Side-chain changes in a minibinder against the toxin RelE

The target is the addiction module toxin RelE from Bacteroidota: MSFSISTLPLFDKQAKRLAKKYPSIKNDLAELIEKLADEPEQGTALGNGFYKIRLAIASKGKGKSGGARVITYVKVAHNNVYLTSIFDKSEKSTITDKELEQIFKLVP

The starting design is a helical minibinder of 74 residues: EAGEMRREVAEIARRLRRLQRRHPGNDSVQMRAALGLQLFDGIMARLRAKKEDEARAVLRLARIILQNAIDYSQ

Modelled complex:
């Protein structure tokens, strides 16, 4: 069973910024999107349908701290996965429950 | 069939590029179109390898991304 994949405007803006910094980001994300269609609940569960996925950034180079994190929301009732947020681990170490609550308000 | 998929993939790519040209300041259109265009290479590689079921699965994702980009362009 395949899930539909969508993005939020927050994610789109954040991904555009990272793509300027790391040229490989678009391809790295495309590979992730293909995997999410088959394995929608990837990564570490954050609760309430949210997951945190570690995304290797090919152009960031070997040994770089953590790559990026992609925050997903899995809406099982509608077979949808939303890419809600993405951040560079070297710039932001964690995401809080308060931030997740704000993100949830943006999910259709 | 592979020929039909190639034609559809080419059409999706053309529409994504057109959306980018028509909406240069729209971050959502730009990023969604860019992701869809990245999937194009994956579809074509699978068709060359005769992996039609895999290519069709990726094409389904490309269709969804095109629709999402259209929705944000309006």
């Amino acid at each position: 069973m395949s899930f539909s994949i969508s993005t939020l405007p927050l994610f789109d803006k954040q991904a555009k910024r990272l793509a300027k910094k790391y040229p490989s980001i678009k391809n790295d994300l495309a590979e992730l999107i293909e995997k999410l269609a088959d394995e929608p609940e990837q990564g570490t569960a954050l609760g309430n349908g949210f997951y945190k996925i570690r995304l290797a950034i090919a152009s960031k180079g070997k040994g770089k701290s953590g790559g990026a994190r992609v925050i997903t929301y899995v809406k099982v009732a509608h077979n949808n996965v939303y890419l809600t947020s993405i951040f560079d681990k070297s710039e932001k170490s964690t995401i809080t429950d308060k931030e997740l609550e704000q993100i949830f308000k943006l999910v259709p | 069939e592979a020929g039909e998929m190639r034609r559809e993939v080419a059409e999706i790519a053309r529409r994504l590029r057109r959306l980018q040209r028509r909406h240069p300041g729209n971050d959502s259109v730009q990023m969604r179109a860019a992701l869809g265009l990245q999937l194009f290479d994956g579809i074509m590689a699978r068709l060359r390898a005769k992996k039609e079921d895999e290519a069709r699965a990726v094409l389904r994702l490309a269709r969804i991304i095109l629709q999402n980009a259209i929705d944000y362009s309006q």

All the structures and binding outcomes here are computed, not measured.

The site on RelE includes a strand running from Ser4 to Leu8, a helical stretch carrying Asp12, Ala15 and Lys16, and another helical stretch from Lys26 to Ala37. The binder's second helix reaches across all of these, while its third helix meets the strand and the area around RelE's Ile33 and Glu34. Each mutant is made from the best design so far, called the reference, and compared with it.

Binder Val58, in the third helix, rests against the target's Glu34. Does the Val58 to Tyr mutant lose or gain predicted affinity? It loses a great deal, and valine stays. The mutant has no reliably modelled binding position, so its contacts are unknown. A large aromatic ring may simply not fit where the compact valine sits.

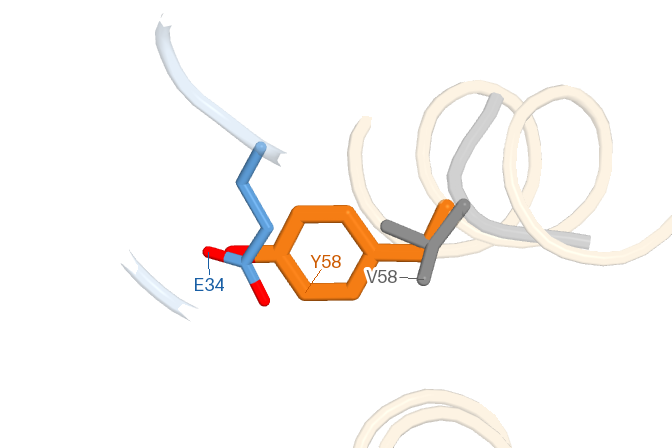
Binder Val58 to Tyr beside target Glu34, with the old side chain in gray, the new one in orange and the target in blue. Dashes in these pictures mark polar contacts in a single prediction; the text counts only contacts that most of the models share.

In the second helix, binder Met31 lies against the target's Asp12 and Ala15. Does Met31 to Gln raise, lower or preserve predicted binding? It lowers it sharply, and the mutation is dropped. The bound arrangement becomes uncertain. Glutamine is close to methionine in length but ends in a polar amide, which suggests that a nonpolar surface matters next to the methyl group of RelE's Ala15.

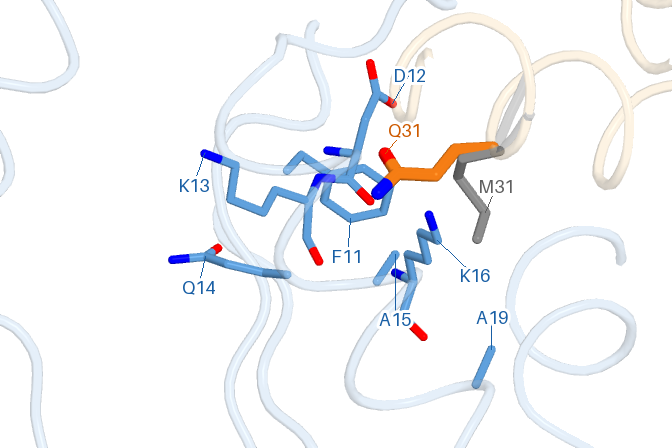
Binder Met31 to Gln, overlaid on the reference's pose, with target residues including Asp12, Ala15 and Lys16.

Does changing the same binder residue, Met31 to Phe, improve or worsen binding at the target's Asp12 and Ala15? It worsens it in the prediction, so methionine remains. Again there is no trustworthy picture of the contacts. Being hydrophobic is apparently not enough, and a rigid ring may follow this surface less well than a flexible chain.

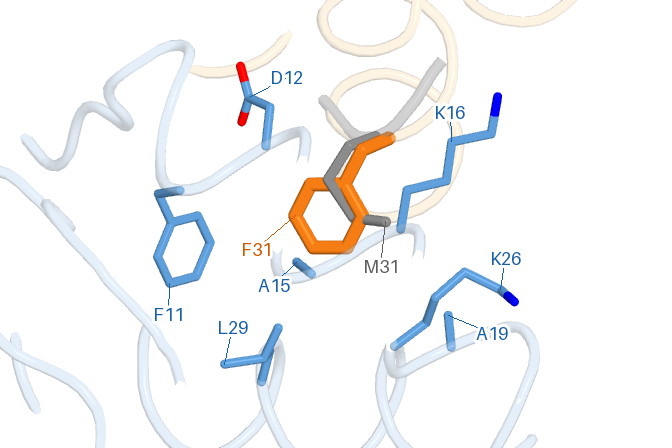
Binder Met31 to Phe, with target residues including Asp12, Ala15, Lys26 and Leu29.

Farther along the second helix, binder Gln38 touches the target's Lys26 and Asn27. Does Gln38 to Val push the computed affinity up or down? Up, and this mutant becomes the reference. Valine keeps both neighbors and adds the target's Ala30, while binder Met31 picks up a contact with target Lys26. A short hydrophobic side chain probably suits the alanine and the hydrocarbon stem of the lysine better than a long polar one does.

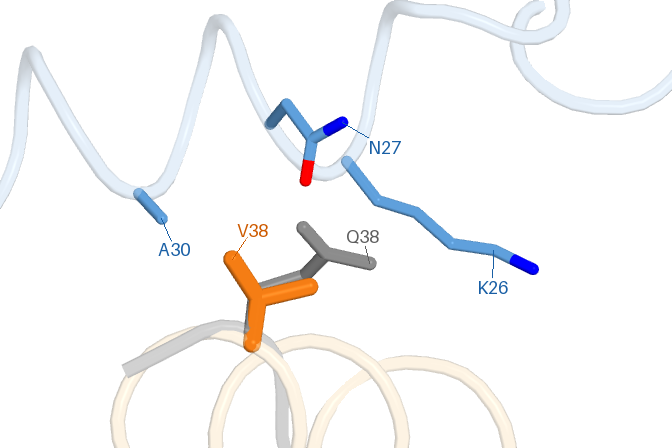
Binder Gln38 to Val, with target Lys26, Asn27 and Ala30.

Binder Ile65, in the third helix, only grazes Ile5 on the target's strand. Is the design a worse binder after Ile65 to Phe? No, it is predicted to bind far better, and the mutation is carried forward. The ring sits against the target's Ile5, Thr7 and Ile33, although binder Leu39 loses touch with target Glu34. Phenylalanine likely fills a largely hydrophobic space between strand and helix that isoleucine cannot span.

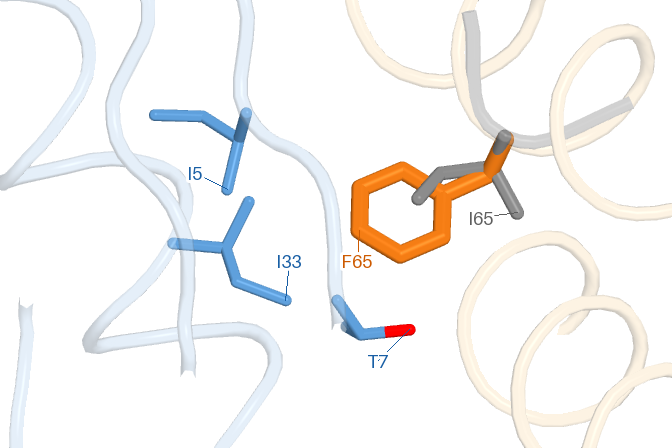
Binder Ile65 to Phe, with target Ile5, Thr7 and Ile33.

Binder Ser28, in the second helix, sits against the target's Asp12 and hydrogen-bonds to it. Does the Ser28 to His mutant lose or gain affinity? The prediction is a heavy loss, so serine stays. Histidine keeps the hydrogen bond and also reaches the target's Pro9 and Lys13, and binder Arg60 gains a hydrogen bond to target Ser2. These contacts do not explain the loss, though the ring could be crowding a spot where the proteins come close.

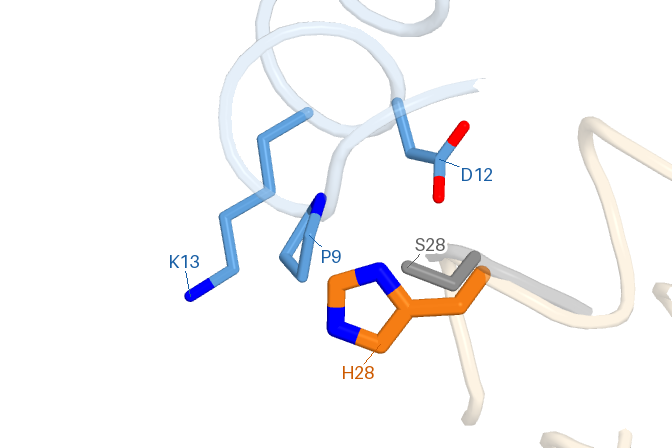
Binder Ser28 to His, with target Pro9, Asp12 and Lys13.

Next door, binder Asp27 forms a salt bridge with the target's Lys16. Does Asp27 to Glu raise, lower or preserve modelled binding? It preserves it, and the reference keeps aspartate. Glutamate makes the same salt bridge, presumably because the flexible lysine can meet an acid of either length.

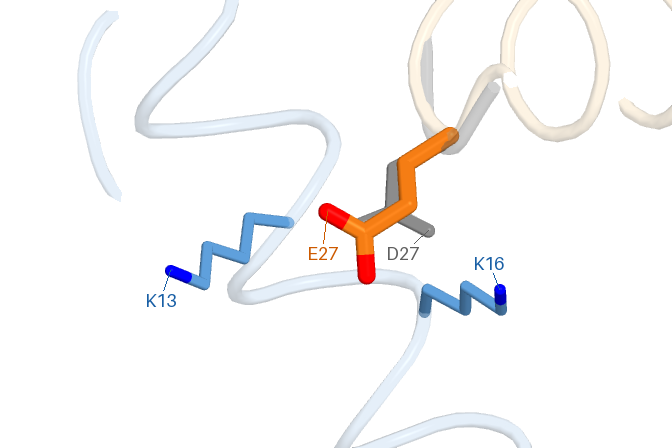
Binder Asp27 to Glu, with target Lys13 and Lys16.

Back at the binder serine that hydrogen-bonds to target Asp12, does Ser28 to Tyr improve or worsen predicted binding? It worsens it greatly and is set aside. No dependable bound structure emerges. Tyrosine offers a hydroxyl, as serine does, but holds it at the end of a bulky ring, probably too far out to do the same job.

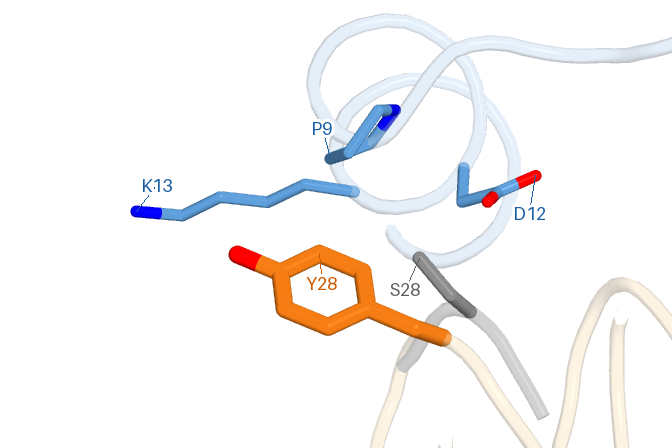
Binder Ser28 to Tyr, with target Pro9 and Asp12.

Binder Ser28 to Arg replaces that same partner of target Asp12 with a positively charged side chain. Does it push the expected affinity up or down? Far down, and serine again stays. The mutant cannot be placed on the target with any certainty. Histidine, tyrosine and arginine differ in chemistry but are all much larger than serine, so size is the likeliest common problem.

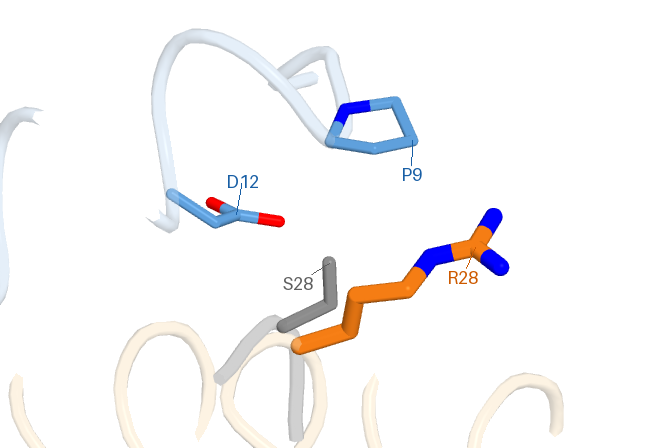
Binder Ser28 to Arg, with target Pro9 and Asp12.

In the reference, binder Phe65 contacts the target's Ile5, Thr7 and Ile33. Is the design a worse binder after Phe65 to Val? Yes, it is predicted to bind much worse, and phenylalanine is kept. Where this mutant sits is unclear, but valine is even shorter than the original isoleucine, which fits the idea that this position needs enough bulk to reach the target.

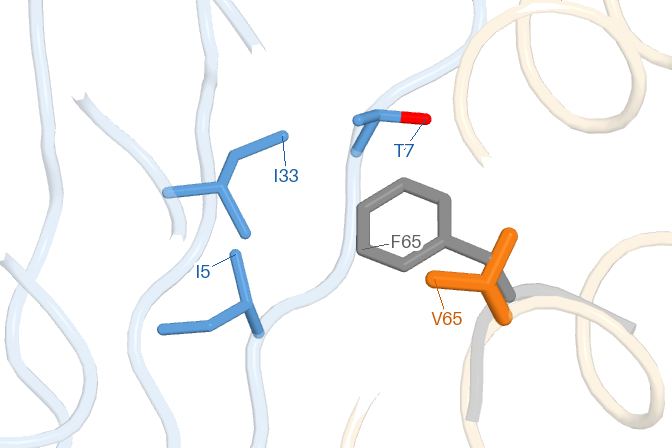
Binder Phe65 to Val, overlaid on the reference's pose, with target Ile5, Thr7 and Ile33.

Binder Arg46, late in the second helix, makes a salt bridge with the target's Glu34. Does the Arg46 to His mutant lose or gain computed affinity? It loses affinity, so arginine remains. Histidine hardly reaches the glutamate, and the salt bridge is gone. Its shorter side chain, mostly uncharged at neutral pH, is the probable cause.

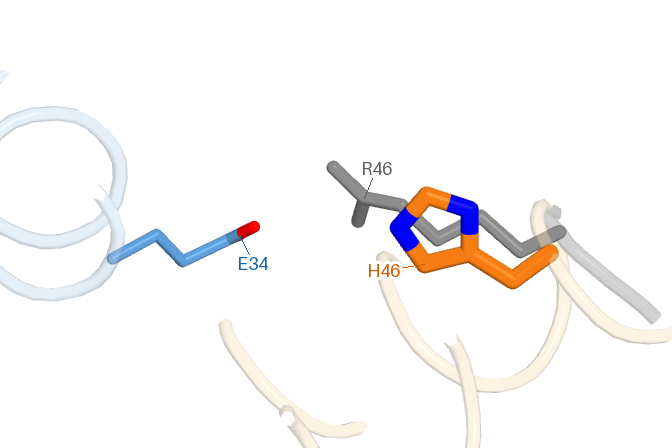
Binder Arg46 to His, with target Glu34.

Binder Met31 now lies against the target's Asp12, Ala15 and Lys16. Does Met31 to Trp raise, lower or preserve predicted binding? It lowers it by a wide margin, and the reference stands. Tryptophan touches the target's Phe11, Asp12, Ala15, Ala19, Ile25, Lys26 and Leu29, but binder Leu35 parts from target Leu29, and binder Val58 from target Glu34. The big ring may wedge itself in at the expense of the surrounding fit. Taken with glutamine and phenylalanine, it suggests that methionine suits this spot by being both nonpolar and slender.

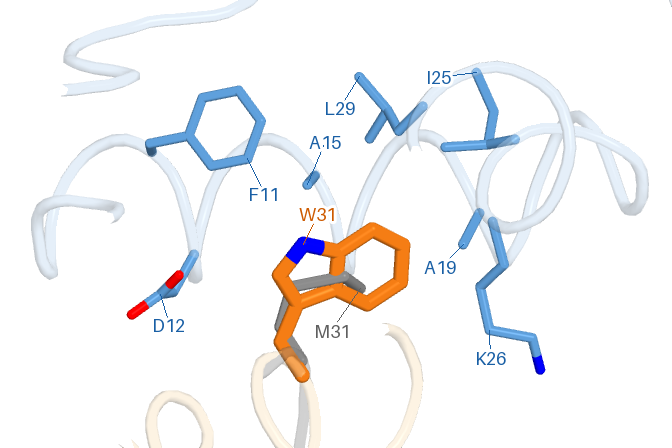
Binder Met31 to Trp, with target residues including Phe11, Ala15, Ile25 and Leu29.

Binder Arg32, in the second helix, hydrogen-bonds to the backbone and side chain of the target's Thr7 and forms a salt bridge with its Asp12. Does Arg32 to Asn improve or worsen modelled binding? It improves it, and this mutant becomes the reference. Asparagine keeps only a hydrogen bond to the Thr7 side chain. Binder Tyr72 now bonds to that threonine's backbone, while binder Val58 loses contact with target Glu34. The contacts alone do not show why giving up a salt bridge helps. Perhaps the shorter side chain costs less to hold in place, or lets the third helix settle against the strand.

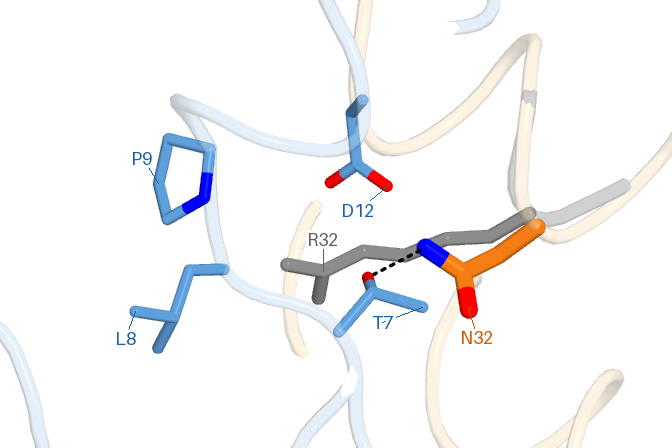
Binder Arg32 to Asn, with target Thr7, Leu8, Pro9 and Asp12.

In the third helix, binder Leu61 leans on the target's Ile33, Glu34 and Ala37. Does Leu61 to Ile push predicted affinity up or down? Neither direction, it seems, and leucine stays. Isoleucine keeps the target's Glu34 and Ala37 but misses Ile33, and binder Val58 regains its contact with Glu34. These small shifts may cancel out.

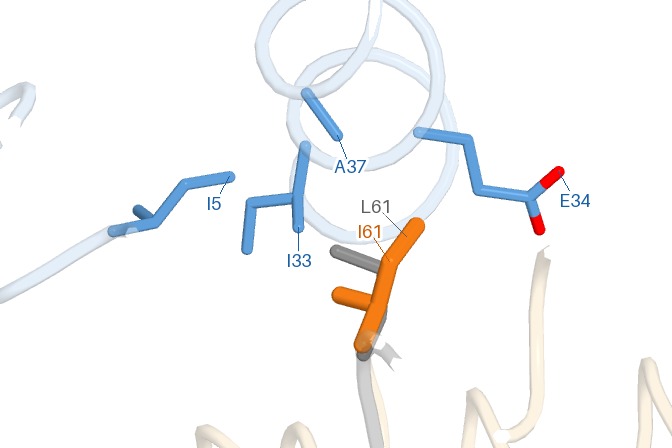
Binder Leu61 to Ile, with target Ile5, Ile33, Glu34 and Ala37.

Binder Gln67, in the same helix, has no lasting contact with RelE. Is the design a worse binder after Gln67 to Arg? No, it is expected to bind about the same, and the mutation is not kept. Arginine finds no stable partner either, so its charge is probably too far away to matter.

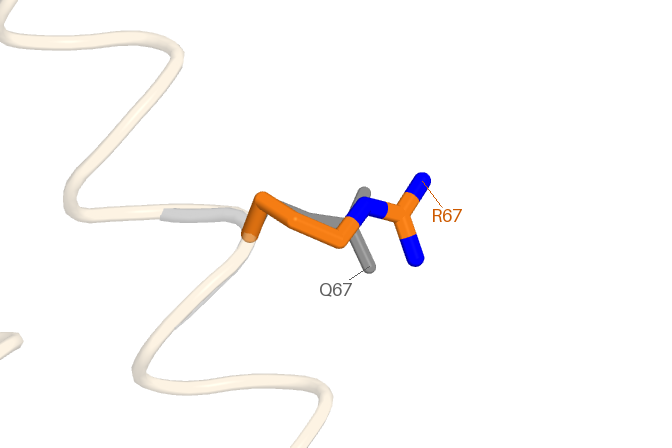
Binder Gln67 to Arg, with no target residue near enough to be drawn.

Near the end of the third helix, binder Tyr72 rests on the target's Pro9 and hydrogen-bonds to the backbone of its Thr7. Does the Tyr72 to Val mutant lose or gain affinity? Neither, by the prediction, and the reference keeps tyrosine. Valine makes no consistent contact with RelE. Elsewhere, binder Ala34 meets target Lys26, and binder Asp27 leaves target Lys13. The tyrosine's interactions seem to add little overall, or else the other shifts make up for them.

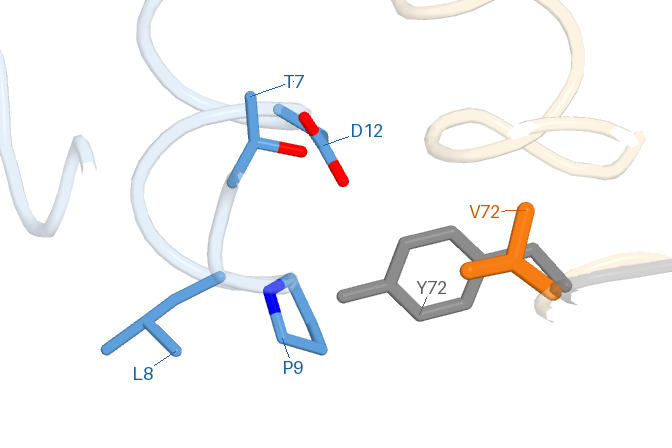
Binder Tyr72 to Val, with target Thr7, Leu8, Pro9 and Asp12.

Binder Glu1 sits in a loop at the start of the chain, with no regular partner on the target. Does Glu1 to Ser raise, lower or preserve computed binding? It preserves it, and the reference is unchanged. Serine does not engage RelE either, which is the likely reason that removing the charge makes so little difference.

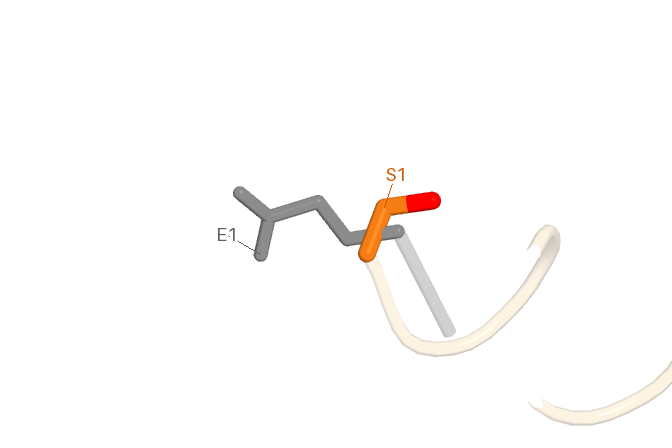
Binder Glu1 to Ser, with no target residue close enough to show.

In the present reference, binder Asp27 touches the target's Lys13 as well as forming its salt bridge with Lys16. With binder Asn32 in place, does Asp27 to Glu push predicted affinity up or down? Neither way, it appears, and aspartate stays. Glutamate touches both lysines and keeps the salt bridge, again suggesting that the length of the acid matters little.

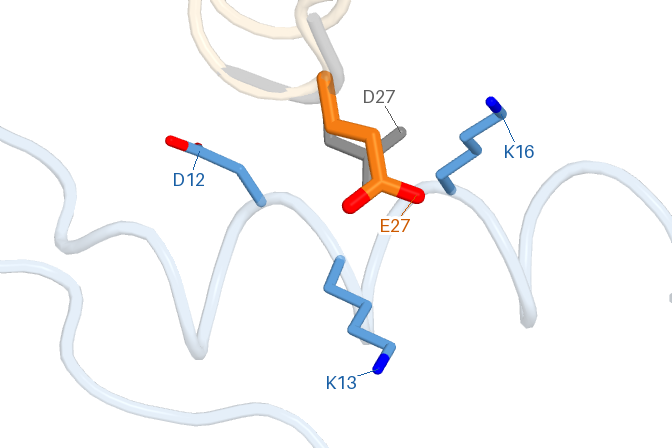
Binder Asp27 to Glu, with target Asp12, Lys13 and Lys16.

The best design of the series carries Gln38 to Val, Ile65 to Phe and Arg32 to Asn. It has a confidently modelled interface and is predicted to bind far better than the starting design.

Its sequence is: EAGEMRREVAEIARRLRRLQRRHPGNDSVQMNAALGLVLFDGIMARLRAKKEDEARAVLRLARIFLQNAIDYSQ

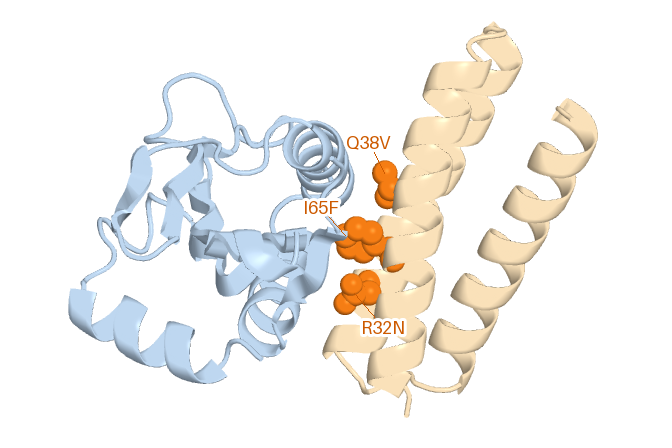
The whole final complex, with the target in pale blue, the binder in pale orange and the side chains that differ from the start as orange spheres.

Against this face of RelE, the predictions favor a hydrophobic center with carefully sized side chains. Binder position 65 does best with phenylalanine, which reaches the target's Ile5 and Ile33, and position 38 with a compact valine beside the target's Lys26, Asn27 and Ala30. Position 31 prefers a flexible methionine over the target's Ala15. Binder Leu35 and Leu61 complete the packing around target Ile33, and isoleucine serves about as well at 61.

Around that center, the predictions favor small hydrogen-bonding groups, with binder Ser28 facing target Asp12 and binder Asn32 facing target Thr7. They also favor arginine at binder position 46 opposite target Glu34, and accept either acid at 27 opposite target Lys16. Binder Arg60 and Asn68 hydrogen-bond to the target's backbone at Phe3 and Ile5, though no mutant tests their worth. The mutations tried at binder positions 1, 67 and 72 make little difference. The predicted choices to avoid in the binder are bulky side chains at 28, glutamine or aromatic rings at 31, histidine at 46, tyrosine at 58 and a small side chain at 65.